Biochemist: The target is a type II toxin-antitoxin system RelE/ParE family toxin from Streptomycetaceae: MSDWTWEYLPDAQYVVGGLPEAVVEEVESIAAELAVLNSMTYPEGRDFQGTGPGMRKVVRAHLMVCYTTFPRDEAIYIVQVTHLR

The starting nanobody, numbered sequentially, is: EVQLVESGGGLVQPGGSLRLSCAASGRDFEDYVVGWFRQAPGKGRELVASINPDGSRTYYPDSVEGRFTISRDNAKRMVYLQMNSLRAEDTAVYYCAALLIPPDDDLESYWGQGTQVTVSS

Modelled complex:
Amino acid sequence: MSDWTWEYLPDAQYVVGGLPEAVVEEVESIAAELAVLNSMTYPEGRDFQGTGPGMRKVVRAHLMVCYTTFPRDEAIYIVQVTHLR
Amino acid sequence: EVQLVESGGGLVQPGGSLRLSCAASGRDFEDYVVGWFRQAPGKGRELVASINPDGSRTYYPDSVEGRFTISRDNAKRMVYLQMNSLRAEDTAVYYCAALLIPPDDDLESYWGQGTQVTVSS
């Protein structure tokens, strides 16, 4: 069973530094949900439909989270967050 | 849209058992991955079990492996968490979440309100 994780890339200060605590908590909830989904949805350790790693996004009214999926690492990397006021 | 309601929480002695239920309403529940998460006071939310849409795959972190069992009944739109050999550190609010990434779309996630589990002698 795959133990997918998530991390900020390059680090939390770069990606979410200066954002309100409530926004950061929402980003981290999204990251955890993505890790759970990828661990259950891709049982053979590859991206869905066989595409390689790429930039994806989660969009909400006030927030855009850009992430990548690295199946070799069994990891989600959060690479950019935009707080949309 | 999916709405989730947890139930079955309560006070239990160490070593005891509880069964949590997550009742879903709305369409296409059978397409979602479901996870049980918990959050203790002053701590972050952590995954304790997950199950894929048809129930053929489950996951548990080491902290609960062998003690907790997730299951689902898609006909009844229910997900269950059987918790055995409960310990004080299992005290938390437990949440179910339904998760899906549709092809060419963004993450859909729906959360219940939570149910309190307290393990104390």

Structural biologist: All the structures and binding effects we discuss are computed, not measured.

Biochemist: The first candidate is R57S, in the nanobody's CDR2. How does it fare?

Structural biologist: It scores below the starting design. Arg57 rests against the target's Pro43, while serine only grazes Met40, probably for lack of reach. The binder's Tyr59 gains contact with target Ser2, but the start remains the current lead.

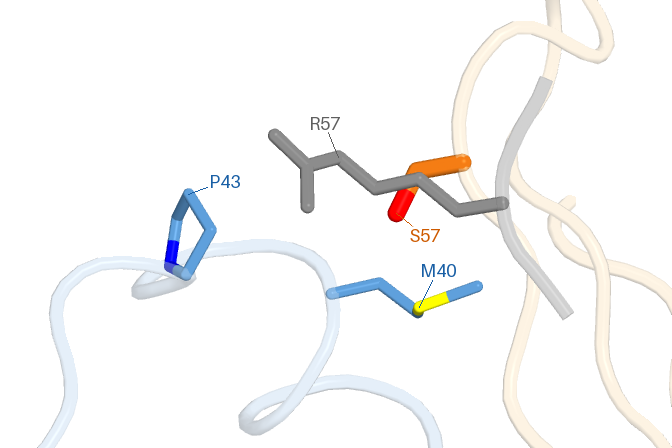
R57S beside target Met40 and Pro43, with the old side chain gray, the new one orange and target residues blue. Throughout, dashed lines are the polar contacts of just the one model drawn; the discussion ignores those that don't recur across predictions.

Biochemist: What about S109T, in CDR3?

Structural biologist: That scores below the current lead. Threonine keeps serine's hydrogen bond to target Glu33 and adds packing there, but the binder's Leu107 loses touch with that glutamate. The extra methyl may crowd this corner.

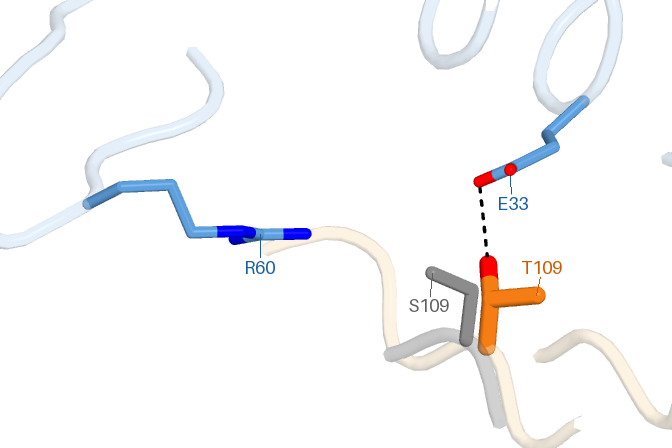
S109T with target Glu33 and Arg60.

Biochemist: And T58A, in CDR2?

Structural biologist: It scores about level, so the current lead stays. Thr58 only brushes target Met1 and Met40, and alanine brushes just Met1. Framework Phe37 also loses contact with target Val36, at no evident cost.

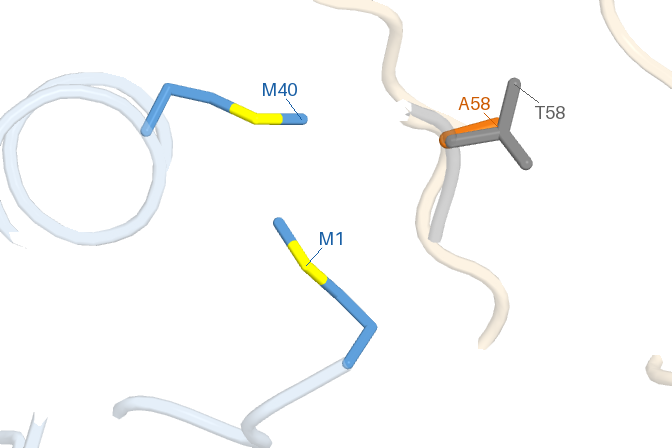
T58A with target Met1 and Met40.

Biochemist: Next door, what does Y59R do?

Structural biologist: It scores above the start and becomes the current lead. Tyr59 lies against target Met1 and Asp3, hydrogen-bonding to the latter. Arginine instead bonds to the backbone of Ser2 and lies along Ser39 and Met40. Its long, flexible chain seems better suited to reaching that helix.

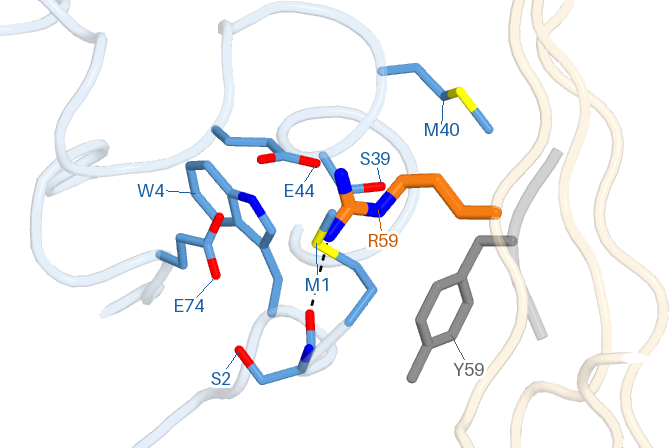
Y59R with target Met1, Ser2, Ser39 and Met40.

Biochemist: With Arg59 in place, how does R57S do?

Structural biologist: Again it scores below the current lead. Here Arg57 leans on target Met40, which serine hardly reaches. Both comparisons suggest that length matters at this position.

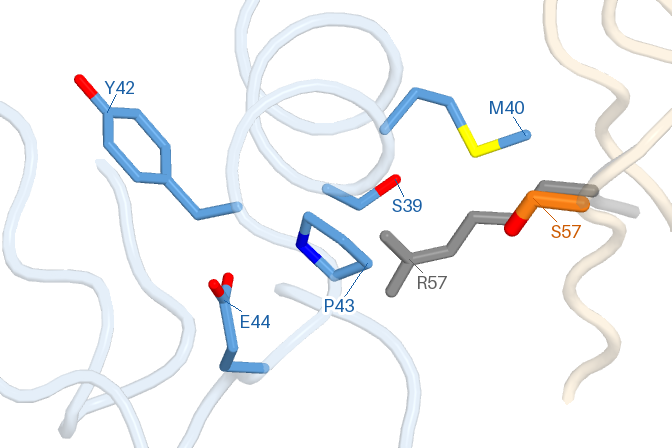
R57S with target Met40 and Pro43.

Biochemist: What about N52S/L107V, spanning CDR2 and CDR3?

Structural biologist: The pair scores below the current lead. Ser52 gives up most of asparagine's contact with target Met40. Val107 still meets target Leu34 and Val58, trades Glu33 for Leu37, and makes a backbone hydrogen bond to Arg60. Both side chains shrink, and either could be responsible.

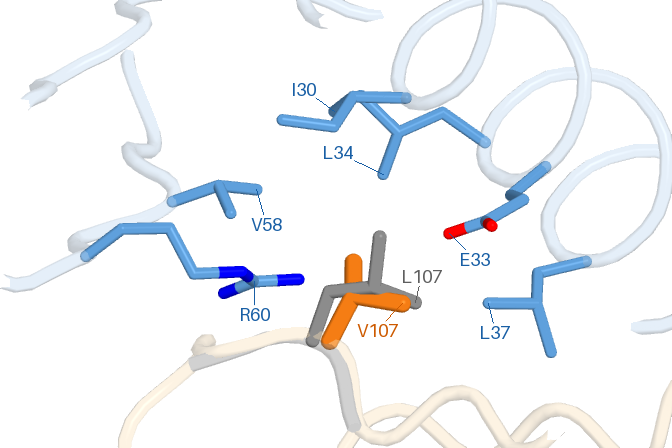
L107V with target Glu33, Leu34, Leu37, Val58 and Arg60.

Biochemist: And N52P/D106N?

Structural biologist: This candidate scores far below the current lead. Pro52 still touches target Met40, and Asn106 keeps aspartate's hydrogen bond to the backbone of target Val59. However, the binder's Arg57 and Arg59 both lose Met40. Proline may distort CDR2, though neither mutation is tested alone.

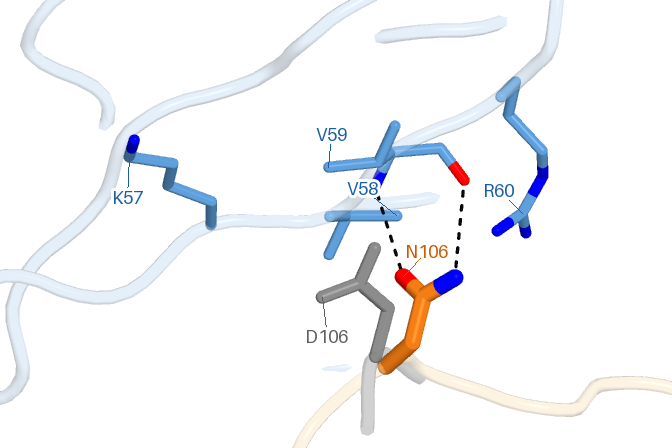
D106N with target Val58, Val59 and Arg60.

Biochemist: What does V33W do in CDR1?

Structural biologist: It scores far below the current lead, and the model finds no reliable way to place the nanobody. Val33 nestles against target Leu37 and Met40, where tryptophan is probably too bulky.

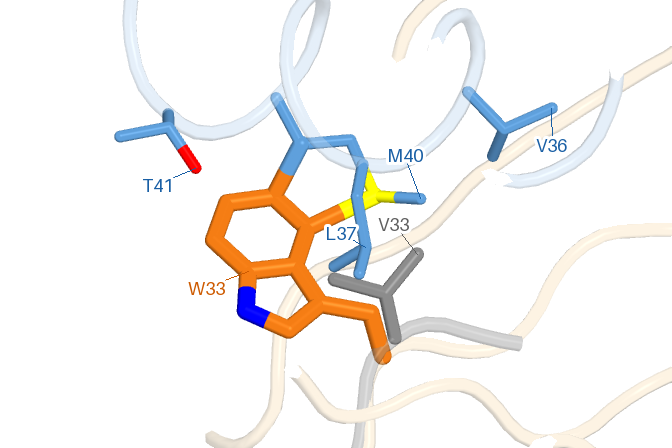
V33W with target Leu37 and Met40.

Biochemist: How about T58Y?

Structural biologist: The score is essentially unchanged, and the current lead stands. Tyrosine, like threonine, only skims target Met40, while the binder's Arg57 loses its contact there. Tolerating both alanine and tyrosine suggests that position 58 is peripheral.

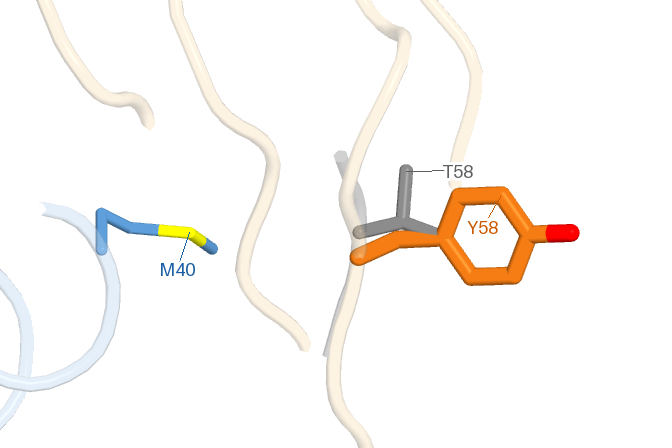
T58Y with target Met40.

Biochemist: What happens with N52D/L107V?

Structural biologist: It scores far below the current lead, with no trustworthy binding arrangement. Asn52 normally meets target Met40, and Leu107 meets Glu33, Leu34 and Val58. Since N52S/L107V fares less badly, aspartate appears to add a penalty, perhaps by putting charge beside the nonpolar methionine.

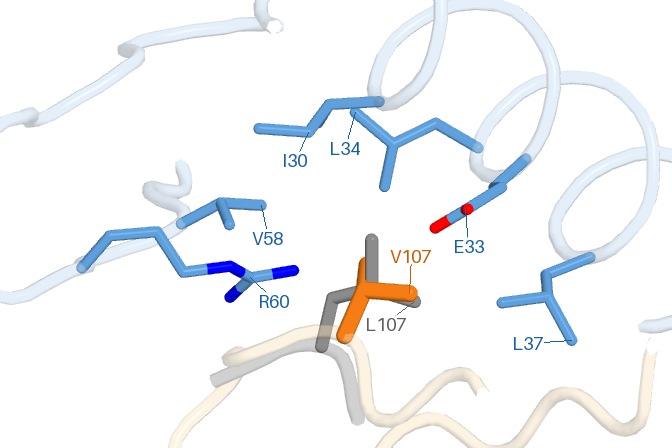
L107V with target Glu33, Leu34 and Val58.

Biochemist: And R59K?

Structural biologist: It scores on a par with the current lead, which keeps arginine. Lysine preserves the packing against target Ser39 and Met40, and its hydrogen bond goes to the backbone of Ser39 instead of Ser2. Either long, positive side chain seems to serve.

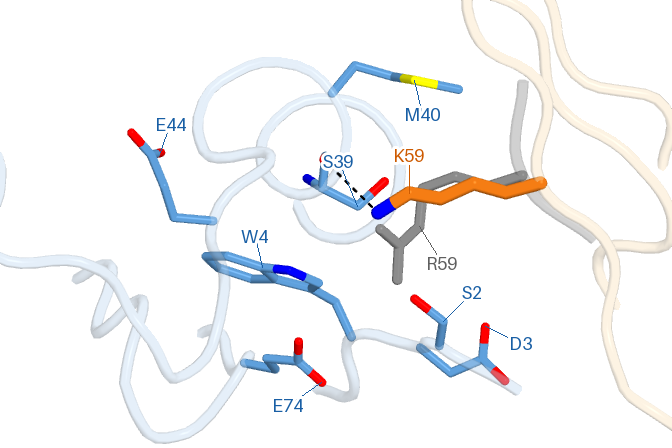
R59K with target Ser2, Ser39 and Met40.

Biochemist: How does L99T/I101K fare in CDR3?

Structural biologist: It scores far below the current lead, and its placement is uncertain. Leu99 covers target Glu33, Val36 and Leu37, and Ile101 also touches Leu37. A shorter polar residue and a charged one probably suit this greasy patch poorly, though their effects cannot be separated.

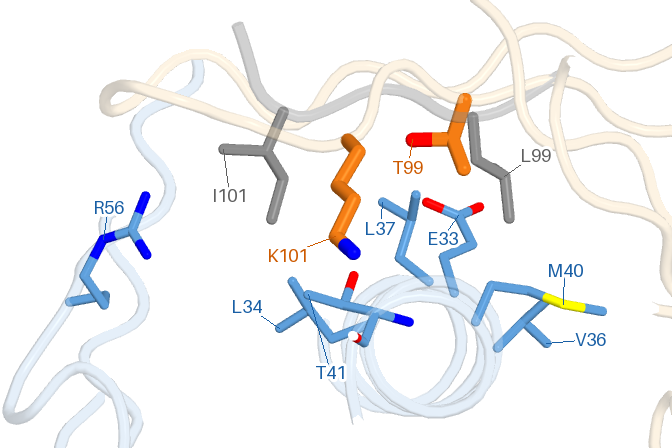
L99T/I101K laid onto the earlier design's pose, with target Glu33, Val36 and Leu37.

Biochemist: What about S50N, in CDR2?

Structural biologist: That scores below the current lead. Ser50 scarcely reaches target Val36 and Met40, whereas asparagine presses against both. The added contact doesn't explain the drop, although burying a polar amide among nonpolar groups could be costly.

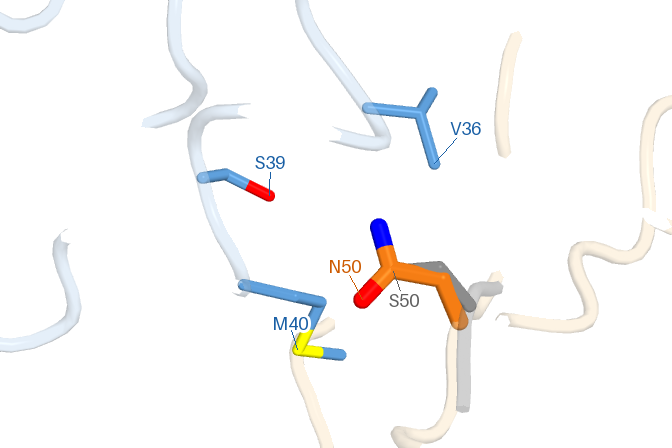
S50N with target Val36 and Met40.

Biochemist: And R59Y/I101S?

Structural biologist: This pair scores far below the current lead, and the nanobody docks differently. Tyr59 meets target Val36 in place of arginine's Ser2, Ser39 and Met40. Ser101 loses isoleucine's contact with Leu37 and just grazes Thr41. Restoring tyrosine undoes an earlier gain, and losing a hydrophobic side chain plausibly adds to the damage.

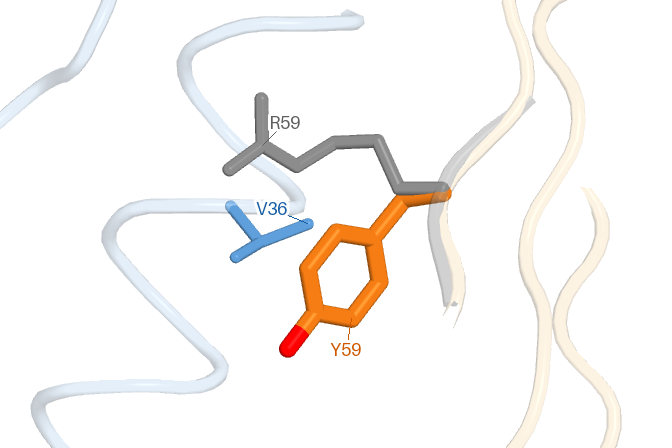
R59Y with target Val36, the old binder laid onto the new pose.

Biochemist: What does I101F/D106N do?

Structural biologist: It scores above the current lead and takes its place. Phe101 extends isoleucine's contact with target Leu37 to Met40 and Thr41. Asn106 hydrogen-bonds through its backbone to target Arg60, replacing aspartate's bond to Val59. Nearby in CDR3, Pro103 now meets target Leu37, and Asp105 forms a salt bridge with target Lys57. Broader hydrophobic cover and a reseated loop may both help, but neither mutation can be credited alone.

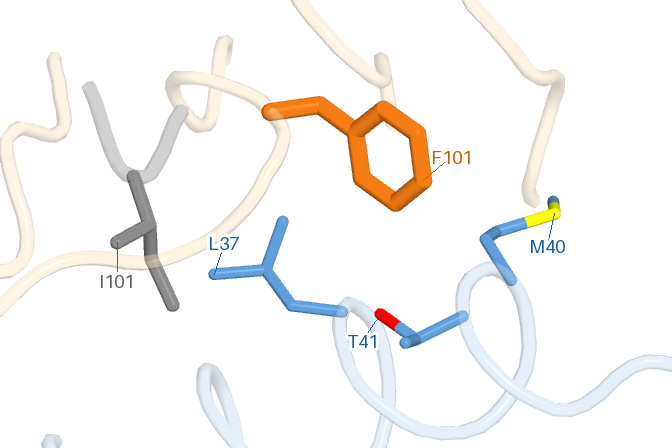
I101F with target Leu37, Met40 and Thr41, the old binder laid onto the new pose.

Biochemist: On that background, how does I51L/L107S do?

Structural biologist: It scores far below the current lead and yields no dependable complex. Ile51 in CDR2 only brushes target Met40, but Leu107 sits among Ile30, Glu33, Leu34 and Val58, with a backbone bond to Arg60. Serine could hardly fill that space, making it the likelier, though unproven, cause.

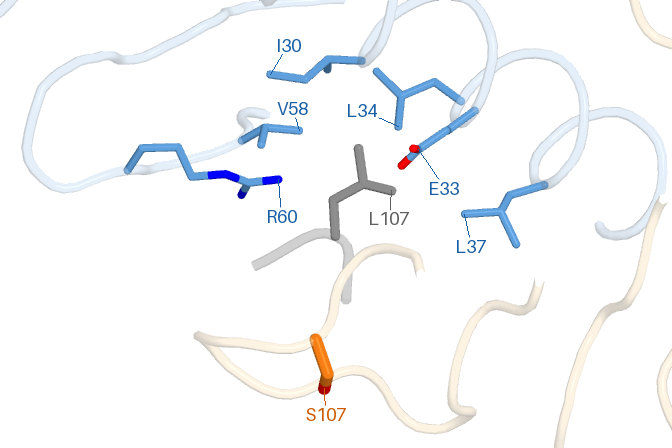
L107S laid onto the earlier design's pose, with target Ile30, Glu33, Leu34 and Val58.

Biochemist: And L99D?

Structural biologist: It scores far below the current lead, and the nanobody shifts. Asp99 abandons leucine's contacts with target Glu33, Val36 and Leu37 for a hydrogen bond to Thr41 and a salt bridge with Arg56. The binder's Val33, Leu47 and Asn52 lose target Leu37, Val36 and Met40, respectively. Phe37 and Leu47 move onto target Met40, and Arg59 onto Pro43, but the new contacts apparently cannot replace the original hydrophobic fit.

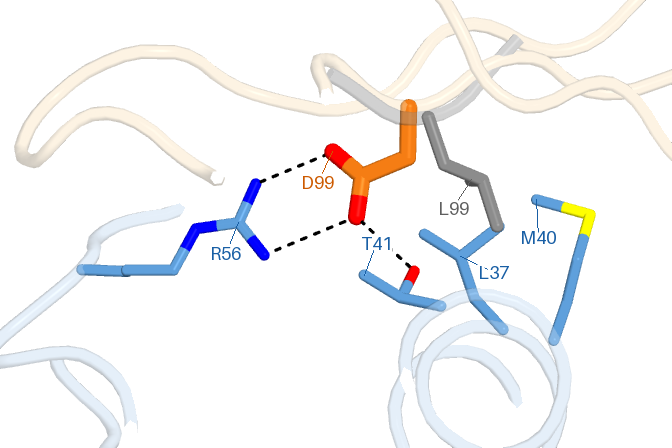
L99D with target Leu37, Thr41 and Arg56, the old binder laid onto the new pose.

Biochemist: Which design comes out best overall?

Structural biologist: The one carrying Y59R/I101F/D106N, which scores far above the start and has a confidently predicted interface. Its sequence is: EVQLVESGGGLVQPGGSLRLSCAASGRDFEDYVVGWFRQAPGKGRELVASINPDGSRTRYPDSVEGRFTISRDNAKRMVYLQMNSLRAEDTAVYYCAALLFPPDDNLESYWGQGTQVTVSS

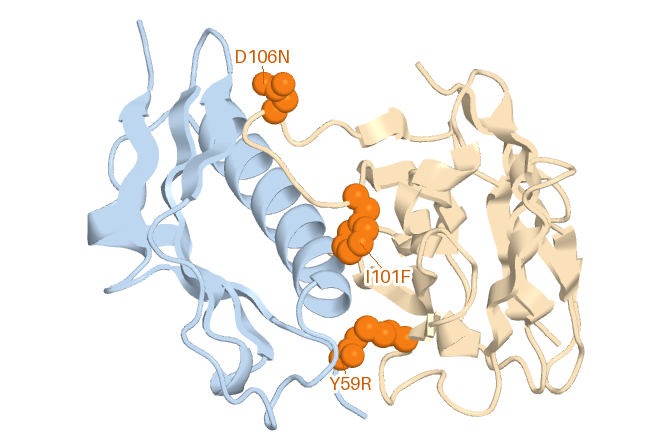
The final complex, with the target pale blue, the binder pale orange and side chains that differ from the start as orange spheres.

Biochemist: So what does this target want from a binder?

Structural biologist: The predictions favor hydrophobic cover over the target's helical Leu34, Val36, Leu37 and Met40. In the binder, that means compact Val33, leucines at 99 and 107, and framework Phe37 and Leu47, plus Phe101, whose benefit is seen only alongside Asn106.

Around that core, they favor arginine at 57, arginine or lysine at 59, and keeping Ser50 and Asn52, while position 58 is permissive. Ser109 and Trp111 hydrogen-bond to target Glu33, Asp105 pairs with target Lys57, and the CDR3 backbone bonds to the target's strand from Arg56 to Arg60.

They disfavor great bulk at 33, modest enlargement at 50 or 109, serine at 57 and aspartate at 99. Combinations that replace Asn52, shrink Leu107 or make position 101 polar also fare poorly. Even a new salt bridge is not predicted to make up for disrupting the hydrophobic core.